# Antibody variants against a STAS domain protein

The starting design was an antibody Fv set against a mostly helical surface of a STAS domain-containing protein from Rhodanobacteraceae. None of these antibodies was made or assayed; structures and binding outcomes alike were computed.

Target: MAGKRKTAPDGAHDHAAAAEVDTGRSEDALVVLPADCRMAAQAALKEELLGALKAGAIVLDGARVERTDTAALQMLVVFRRELDKCGGTLSWRGTSDALNEAAGVLGLVQILELPAIEPA

Starting design: VH: QVQLVQSGAEVKKPGSSVKVSCKASGGTSSLYYISWVRQAPGQGLEYLGEVFPNFDIANYNKKFKGRVTITADKSTSTAYMELSSLRSEDTAVYYCARDEVLLSPTQTTEFYWGQGTMVTVSS VL: DVVMTQSPLSLPVTLGQPASISCRSSQSLLRSNGDAMLNWFQQRPGQSPRRLIYKASNRASGVPDRFSGSGSGTDFTLKISRVEAEDVGVYYCMQQNRFPFTFGQGTKLEIK

Numbering runs sequentially along each chain, and antibody residues are labelled heavy or light. Heavy Phe52, Phe55 and Ile57 in CDR-H2 covered a hydrophobic patch formed by target Leu50, Met75, Val78 and Phe79. Beside it, target Arg81, Asp84 and Lys85 formed salt bridges with heavy Asp99, light Arg31 and heavy Glu50, respectively. Each candidate was built from, and compared with, the working design, the best-ranked variant up to that point.

## Contacts along the target helix

Heavy Leu31→Ile altered a CDR-H1 residue that rested against target Gln74. The substitution was predicted to make the antibody less sticky toward the target and was dropped. No reliable placement emerged, but branching next to the backbone may suit this site poorly.

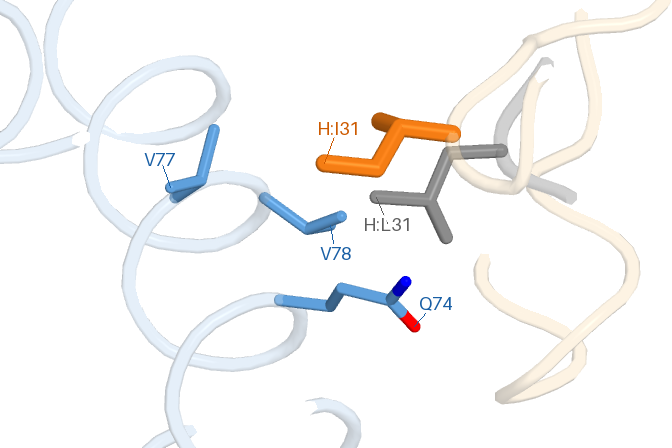
Heavy Leu31→Ile is shown with the old side chain gray, the new one orange, and target Gln74, Val77 and Val78 blue. Here and below, any dashes link polar atoms that lie close in one sampled model; the discussion ignores those that don't recur across predictions.

Light Arg98→Tyr replaced a CDR-L3 residue that hydrogen-bonded to the backbone of target Asp84 and lay against target Gly87. With tyrosine, binding was expected to weaken, so arginine stayed. The complex could not be modelled with confidence; a rigid ring may be hard to accommodate where the helix ends.

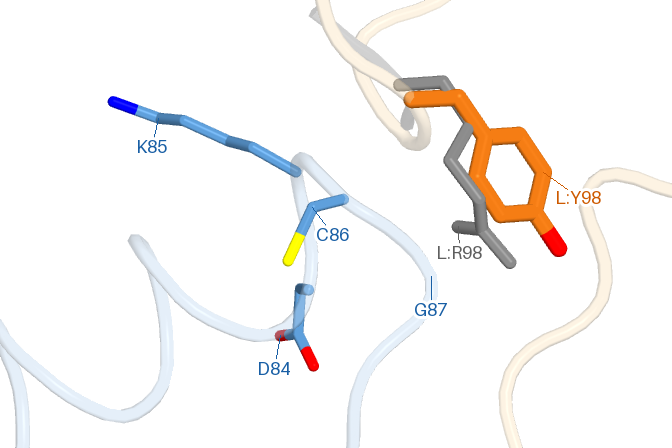
Light Arg98→Tyr appears with target Asp84, Lys85, Cys86 and Gly87.

Heavy Ile57→Phe enlarged the CDR-H2 side chain touching target Leu50, Phe79 and Glu82. This candidate was modelled as a severely compromised binder and was set aside. Its placement was uncertain, though the space probably could not take an aromatic ring.

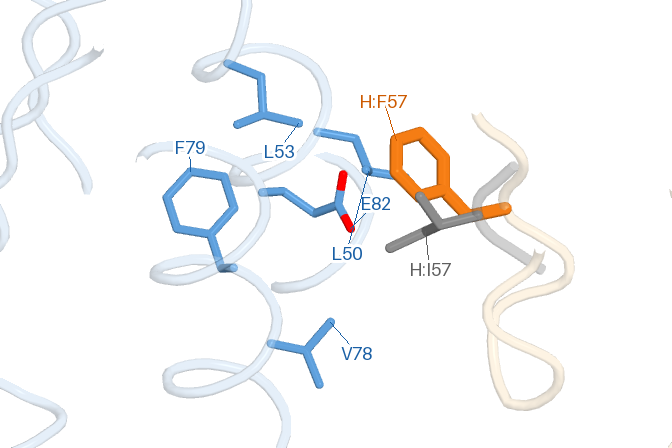
Heavy Ile57→Phe is drawn with target Leu50, Leu53, Val78, Phe79 and Glu82.

## CDR-H3 and CDR-L3

Heavy Leu102→Pro changed a CDR-H3 residue that only grazed target Ile111. The substitution made the antibody stickier in the prediction and entered the working design. Proline lightly brushed target Val77, Arg81 and Ile111. Such faint contacts hardly explain the gain, which may instead reflect proline's ring holding the loop in a suitable shape.

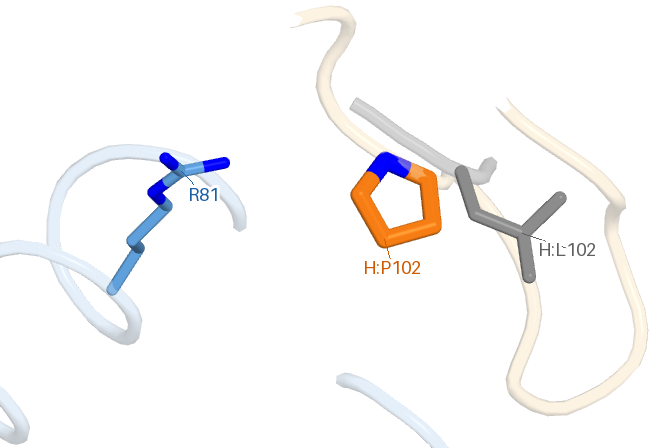
Heavy Leu102→Pro is shown beside target Arg81.

Heavy Val101→Ile added a carbon to the neighbouring residue, which skimmed target Val77 and Arg81. Binding was expected to persist about unchanged, and valine was kept. Isoleucine settled against target Arg81, and the antibody shifted so that heavy Leu31 reached target Val77. Meanwhile, heavy Tyr33, Phe55 and Ile57 lost packing against target Glu82, Lys46 and Leu50, respectively, plausibly cancelling the gains.

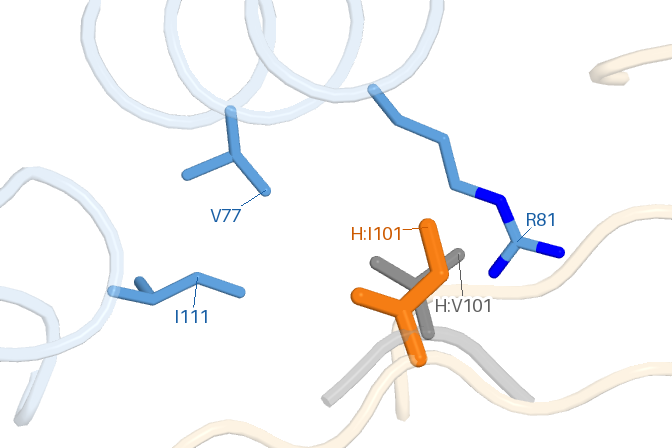
Heavy Val101→Ile appears with target Val77, Arg81 and Ile111, the old binder laid onto the new pose.

Light Arg98→Ile removed the side chain that met the target's Asp84 backbone and Gly87. The variant was modelled as roughly equivalent to the working design and was not adopted. Isoleucine made only glancing contact with target Asp84 through Gly87. Heavy Leu103 picked up target Leu108, while light Phe99 lost its packing against target Lys85. Arginine's hydrogen bond thus seemed dispensable, suggesting that tyrosine's trouble had been its size or shape.

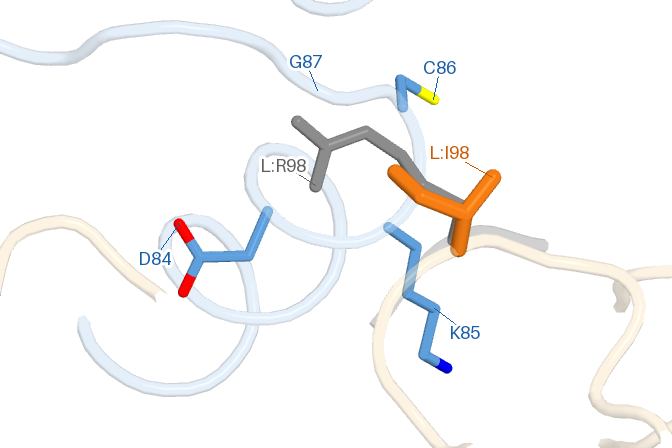
Light Arg98→Ile is drawn with target Asp84, Lys85, Cys86 and Gly87.

## The hydrophobic patch and its polar border

Heavy Asn54→Thr + Phe55→Tyr changed adjacent CDR-H2 residues. The asparagine had no lasting target contact, whereas the phenylalanine lay against target Lys46, Met75 and Val78 and made a backbone hydrogen bond to that lysine. The pair was predicted to render the antibody stickier, and both were carried forward. Tyrosine kept the packing without that backbone bond, threonine found no steady partner, and heavy Tyr33 gained a hydrogen bond to target Lys85. Its location makes the new tyrosine the likelier contributor, but neither substitution was examined alone.

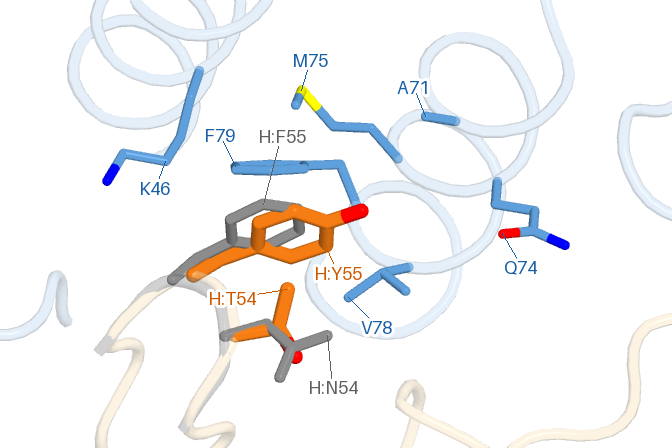
Heavy Asn54→Thr + Phe55→Tyr appears with target Lys46, Met75, Val78 and Phe79, the old binder laid onto the new pose.

Heavy Leu31→Ile + Ile57→Thr altered both the contact with target Gln74 and the one with target Leu50, Phe79 and Glu82. With both applied, binding was expected to weaken sharply, and neither was kept. No dependable structure resulted. A small polar threonine may cover the hydrophobic patch poorly, but its share is unclear because heavy Leu31→Ile had already been unfavourable alone.

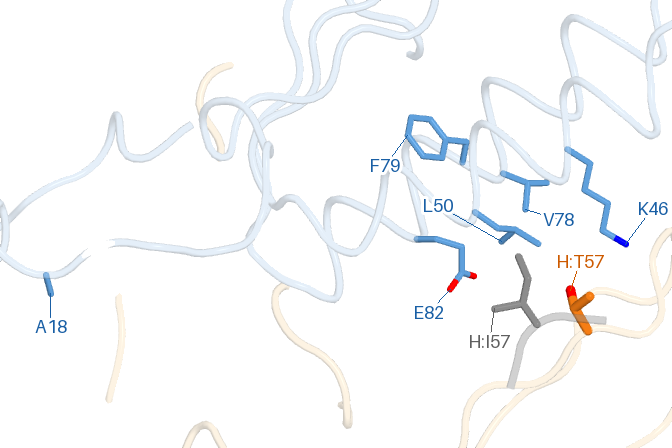
Heavy Ile57→Thr is shown with target residues including Leu50, Val78, Phe79 and Glu82.

Heavy Tyr33→Gly removed a CDR-H1 ring that leaned on target Arg81, Glu82 and Lys85 and hydrogen-bonded to the latter two. The candidate behaved as a much poorer binder in the calculation and was discarded. Its position on the target was unresolved. Glycine can supply neither the ring's surface nor its hydroxyl, and may also loosen the backbone.

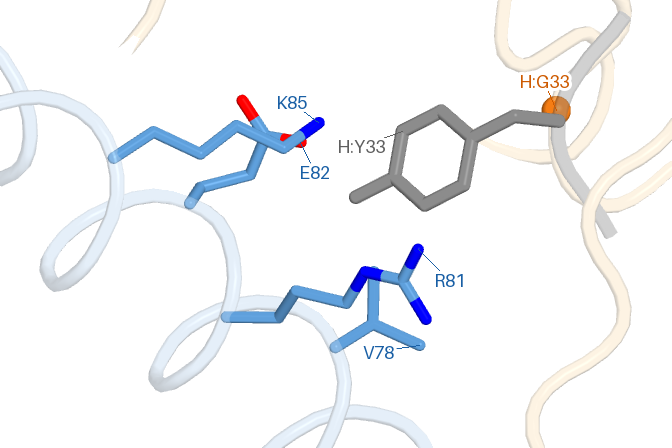
Heavy Tyr33→Gly, laid onto the earlier design's pose, is drawn with target Val78, Arg81, Glu82 and Lys85.

Heavy Leu103→Asn put an amide in place of a CDR-H3 side chain resting on target Gln74 and Val77. It left the antibody less sticky in the prediction, so leucine remained. Asparagine still touched target Gln74 and hydrogen-bonded to it, but packing on target Val77 disappeared, as did that of heavy Pro105 on target Gln110. The new bond probably did not repay the lost hydrophobic contact and the cost of stripping water from an amide.

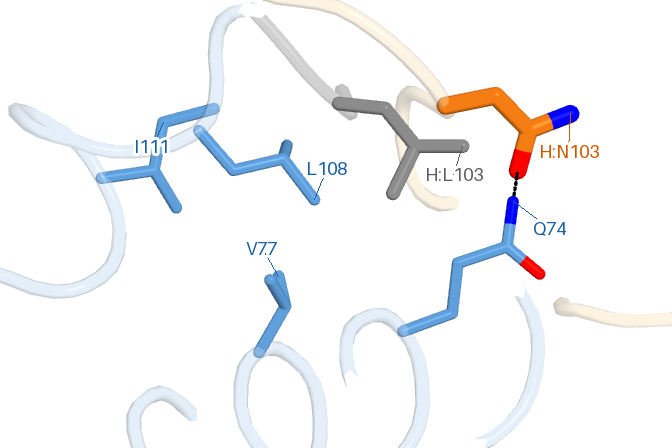
Heavy Leu103→Asn appears with target Gln74, Val77, Leu108 and Ile111.

Heavy Tyr55→Ile exchanged the ring covering target Lys46, Met75 and Val78 for a branched aliphatic group. Binding was expected to weaken greatly, and tyrosine was retained. Isoleucine touched target Lys46, Met75 and Phe79, with a backbone hydrogen bond to the lysine, but missed target Val78. Heavy Tyr33 lost its bond to target Lys85, while light Arg98 reached target Cys86. A broad ring apparently spanned the patch better.

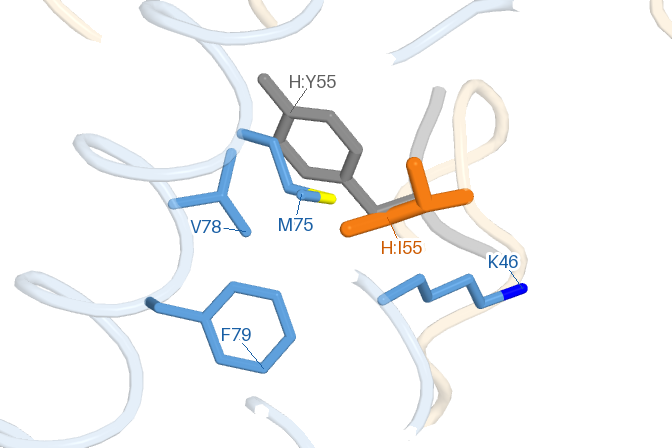
Heavy Tyr55→Ile is shown with target Lys46, Met75, Val78 and Phe79, the old binder laid onto the new pose.

Heavy Tyr55→Leu + Pro102→Met replaced that same ring along with the proline that brushed target Val77, Arg81 and Ile111. The variant was modelled as a compromised binder and went no further. Leucine touched target Lys46 and Phe79, and methionine grazed target Val77 and Ile111. Heavy Tyr33 lost its bond to target Lys85, and heavy Ile57 and Val101 lost packing against target Phe79 and Arg81, respectively. Losing the ring, relaxing CDR-H3, or both could have been responsible.

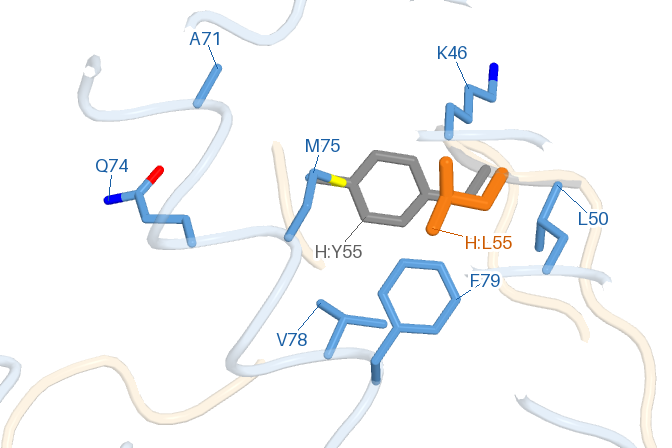
Heavy Tyr55→Leu is drawn with target residues including Lys46, Met75, Val78 and Phe79.

Heavy Phe52→Met replaced the CDR-H2 ring that sat against target Val78. This was predicted to make the antibody stickier, and it joined the working design. Methionine kept that contact, and heavy Tyr55 extended onto target Phe79. However, heavy Tyr33 lost its bond to target Lys85, and heavy Ile57 and Val101 lost packing against target Leu50 and Arg81, respectively. A flexible side chain may have let the nearby tyrosine settle better, although these mixed changes do not clearly explain the gain.

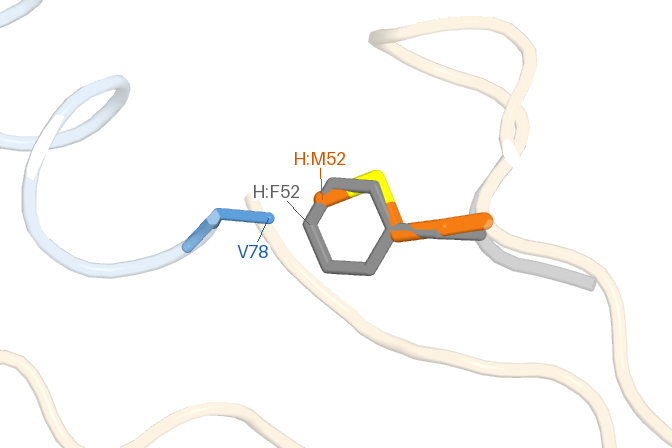
Heavy Phe52→Met appears beside target Val78.

## CDR-H1 and the interface rim

Heavy Tyr33→Lys + Pro105→Tyr changed the ring that engaged target Arg81 and Glu82 and a CDR-H3 proline lying against target Gly107. With this pair, binding was expected to fall steeply, so the working design stood. No trustworthy arrangement was found. Lysine would bring positive charge near target Arg81 and Lys85, and losing the ring had been costly before, but the proline substitution may also have contributed.

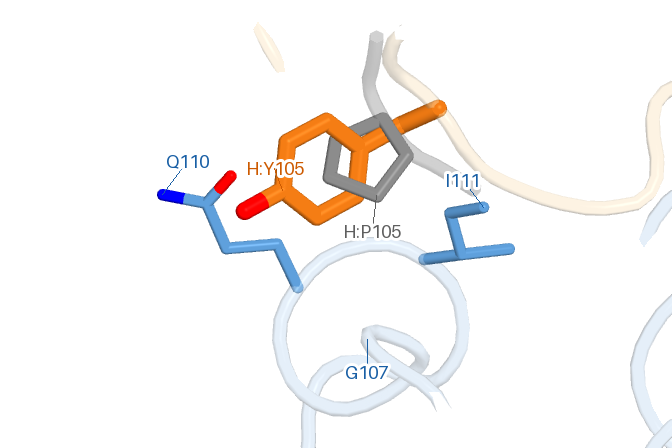
Heavy Pro105→Tyr, laid onto the earlier design's pose, is shown with target Gly107, Gln110 and Ile111.

Heavy Leu31→Arg introduced a charge where leucine now touched target Gln74 and Val78. The candidate was computed to be a far weaker binder and was rejected. The antibody shifted, and arginine kept only the contact with target Gln74. Together with the isoleucine result, this suggested that the site favoured both leucine's hydrophobicity and its shape.

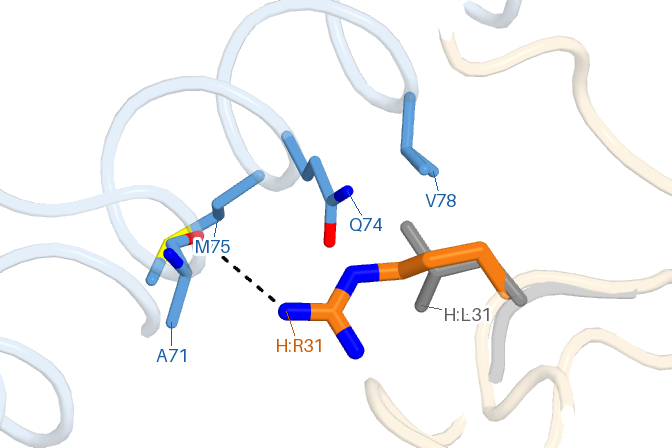
Heavy Leu31→Arg is drawn with target Ala71, Gln74, Met75 and Val78.

Heavy Thr54→Ile altered a CDR-H2 residue with no persistent target contact. It made the antibody about as sticky as before in the prediction, and threonine stayed. Isoleucine likewise found no steady partner, which probably explains the tolerance. Elsewhere, the contacts lost with heavy Phe52→Met returned, while heavy Tyr55 left target Phe79 and heavy Asp56 lost a salt bridge to target Lys46.

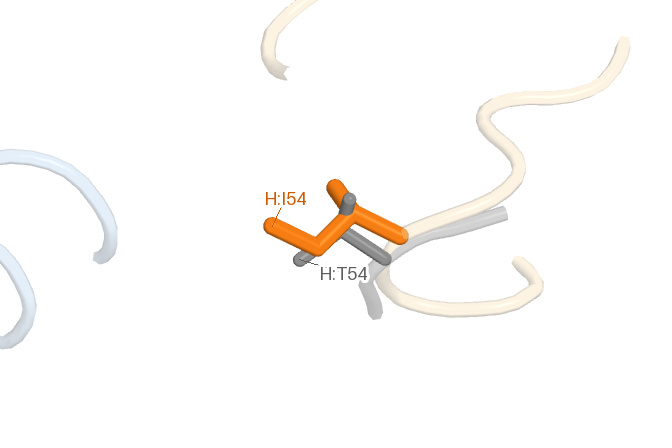
Heavy Thr54→Ile is shown with no target residue close enough to draw.

## The whole interface

The best design overall carried heavy Phe52→Met + Asn54→Thr + Phe55→Tyr + Leu102→Pro. It ranked far above the start in predicted binding, and its interface was modelled with confidence.

Final design: VH: QVQLVQSGAEVKKPGSSVKVSCKASGGTSSLYYISWVRQAPGQGLEYLGEVMPTYDIANYNKKFKGRVTITADKSTSTAYMELSSLRSEDTAVYYCARDEVPLSPTQTTEFYWGQGTMVTVSS VL: DVVMTQSPLSLPVTLGQPASISCRSSQSLLRSNGDAMLNWFQQRPGQSPRRLIYKASNRASGVPDRFSGSGSGTDFTLKISRVEAEDVGVYYCMQQNRFPFTFGQGTKLEIK

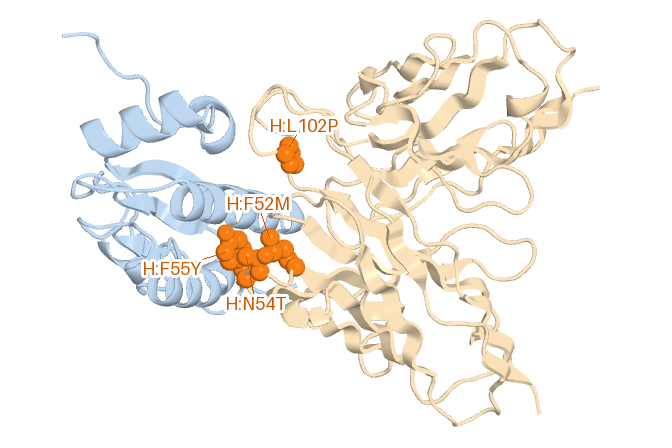
The final complex is shown with the target pale blue, the antibody pale orange, and side chains differing from the start as orange spheres.

The predictions favoured closely fitted cover for the patch around target Met75, Val78 and Phe79: methionine at heavy 52, an aromatic ring at heavy 55 and isoleucine at heavy 57. They also favoured leucines at heavy 31 and 103 beside target Gln74, proline at heavy 102, and tyrosine at heavy 33 against target Arg81 and Glu82. Salt bridges from heavy Glu50, Asp56 and Asp99 and light Arg31 matched the surrounding target charges, though these positions were never varied.

Isoleucine was tolerated at heavy 54, heavy 101 and light 98, with no predicted benefit. The predictions argued against removing the rings at heavy 33 or 55, adding rings at heavy 57 or light 98, placing isoleucine or arginine at heavy 31, and trading hydrophobic contact at heavy 103 for a hydrogen bond.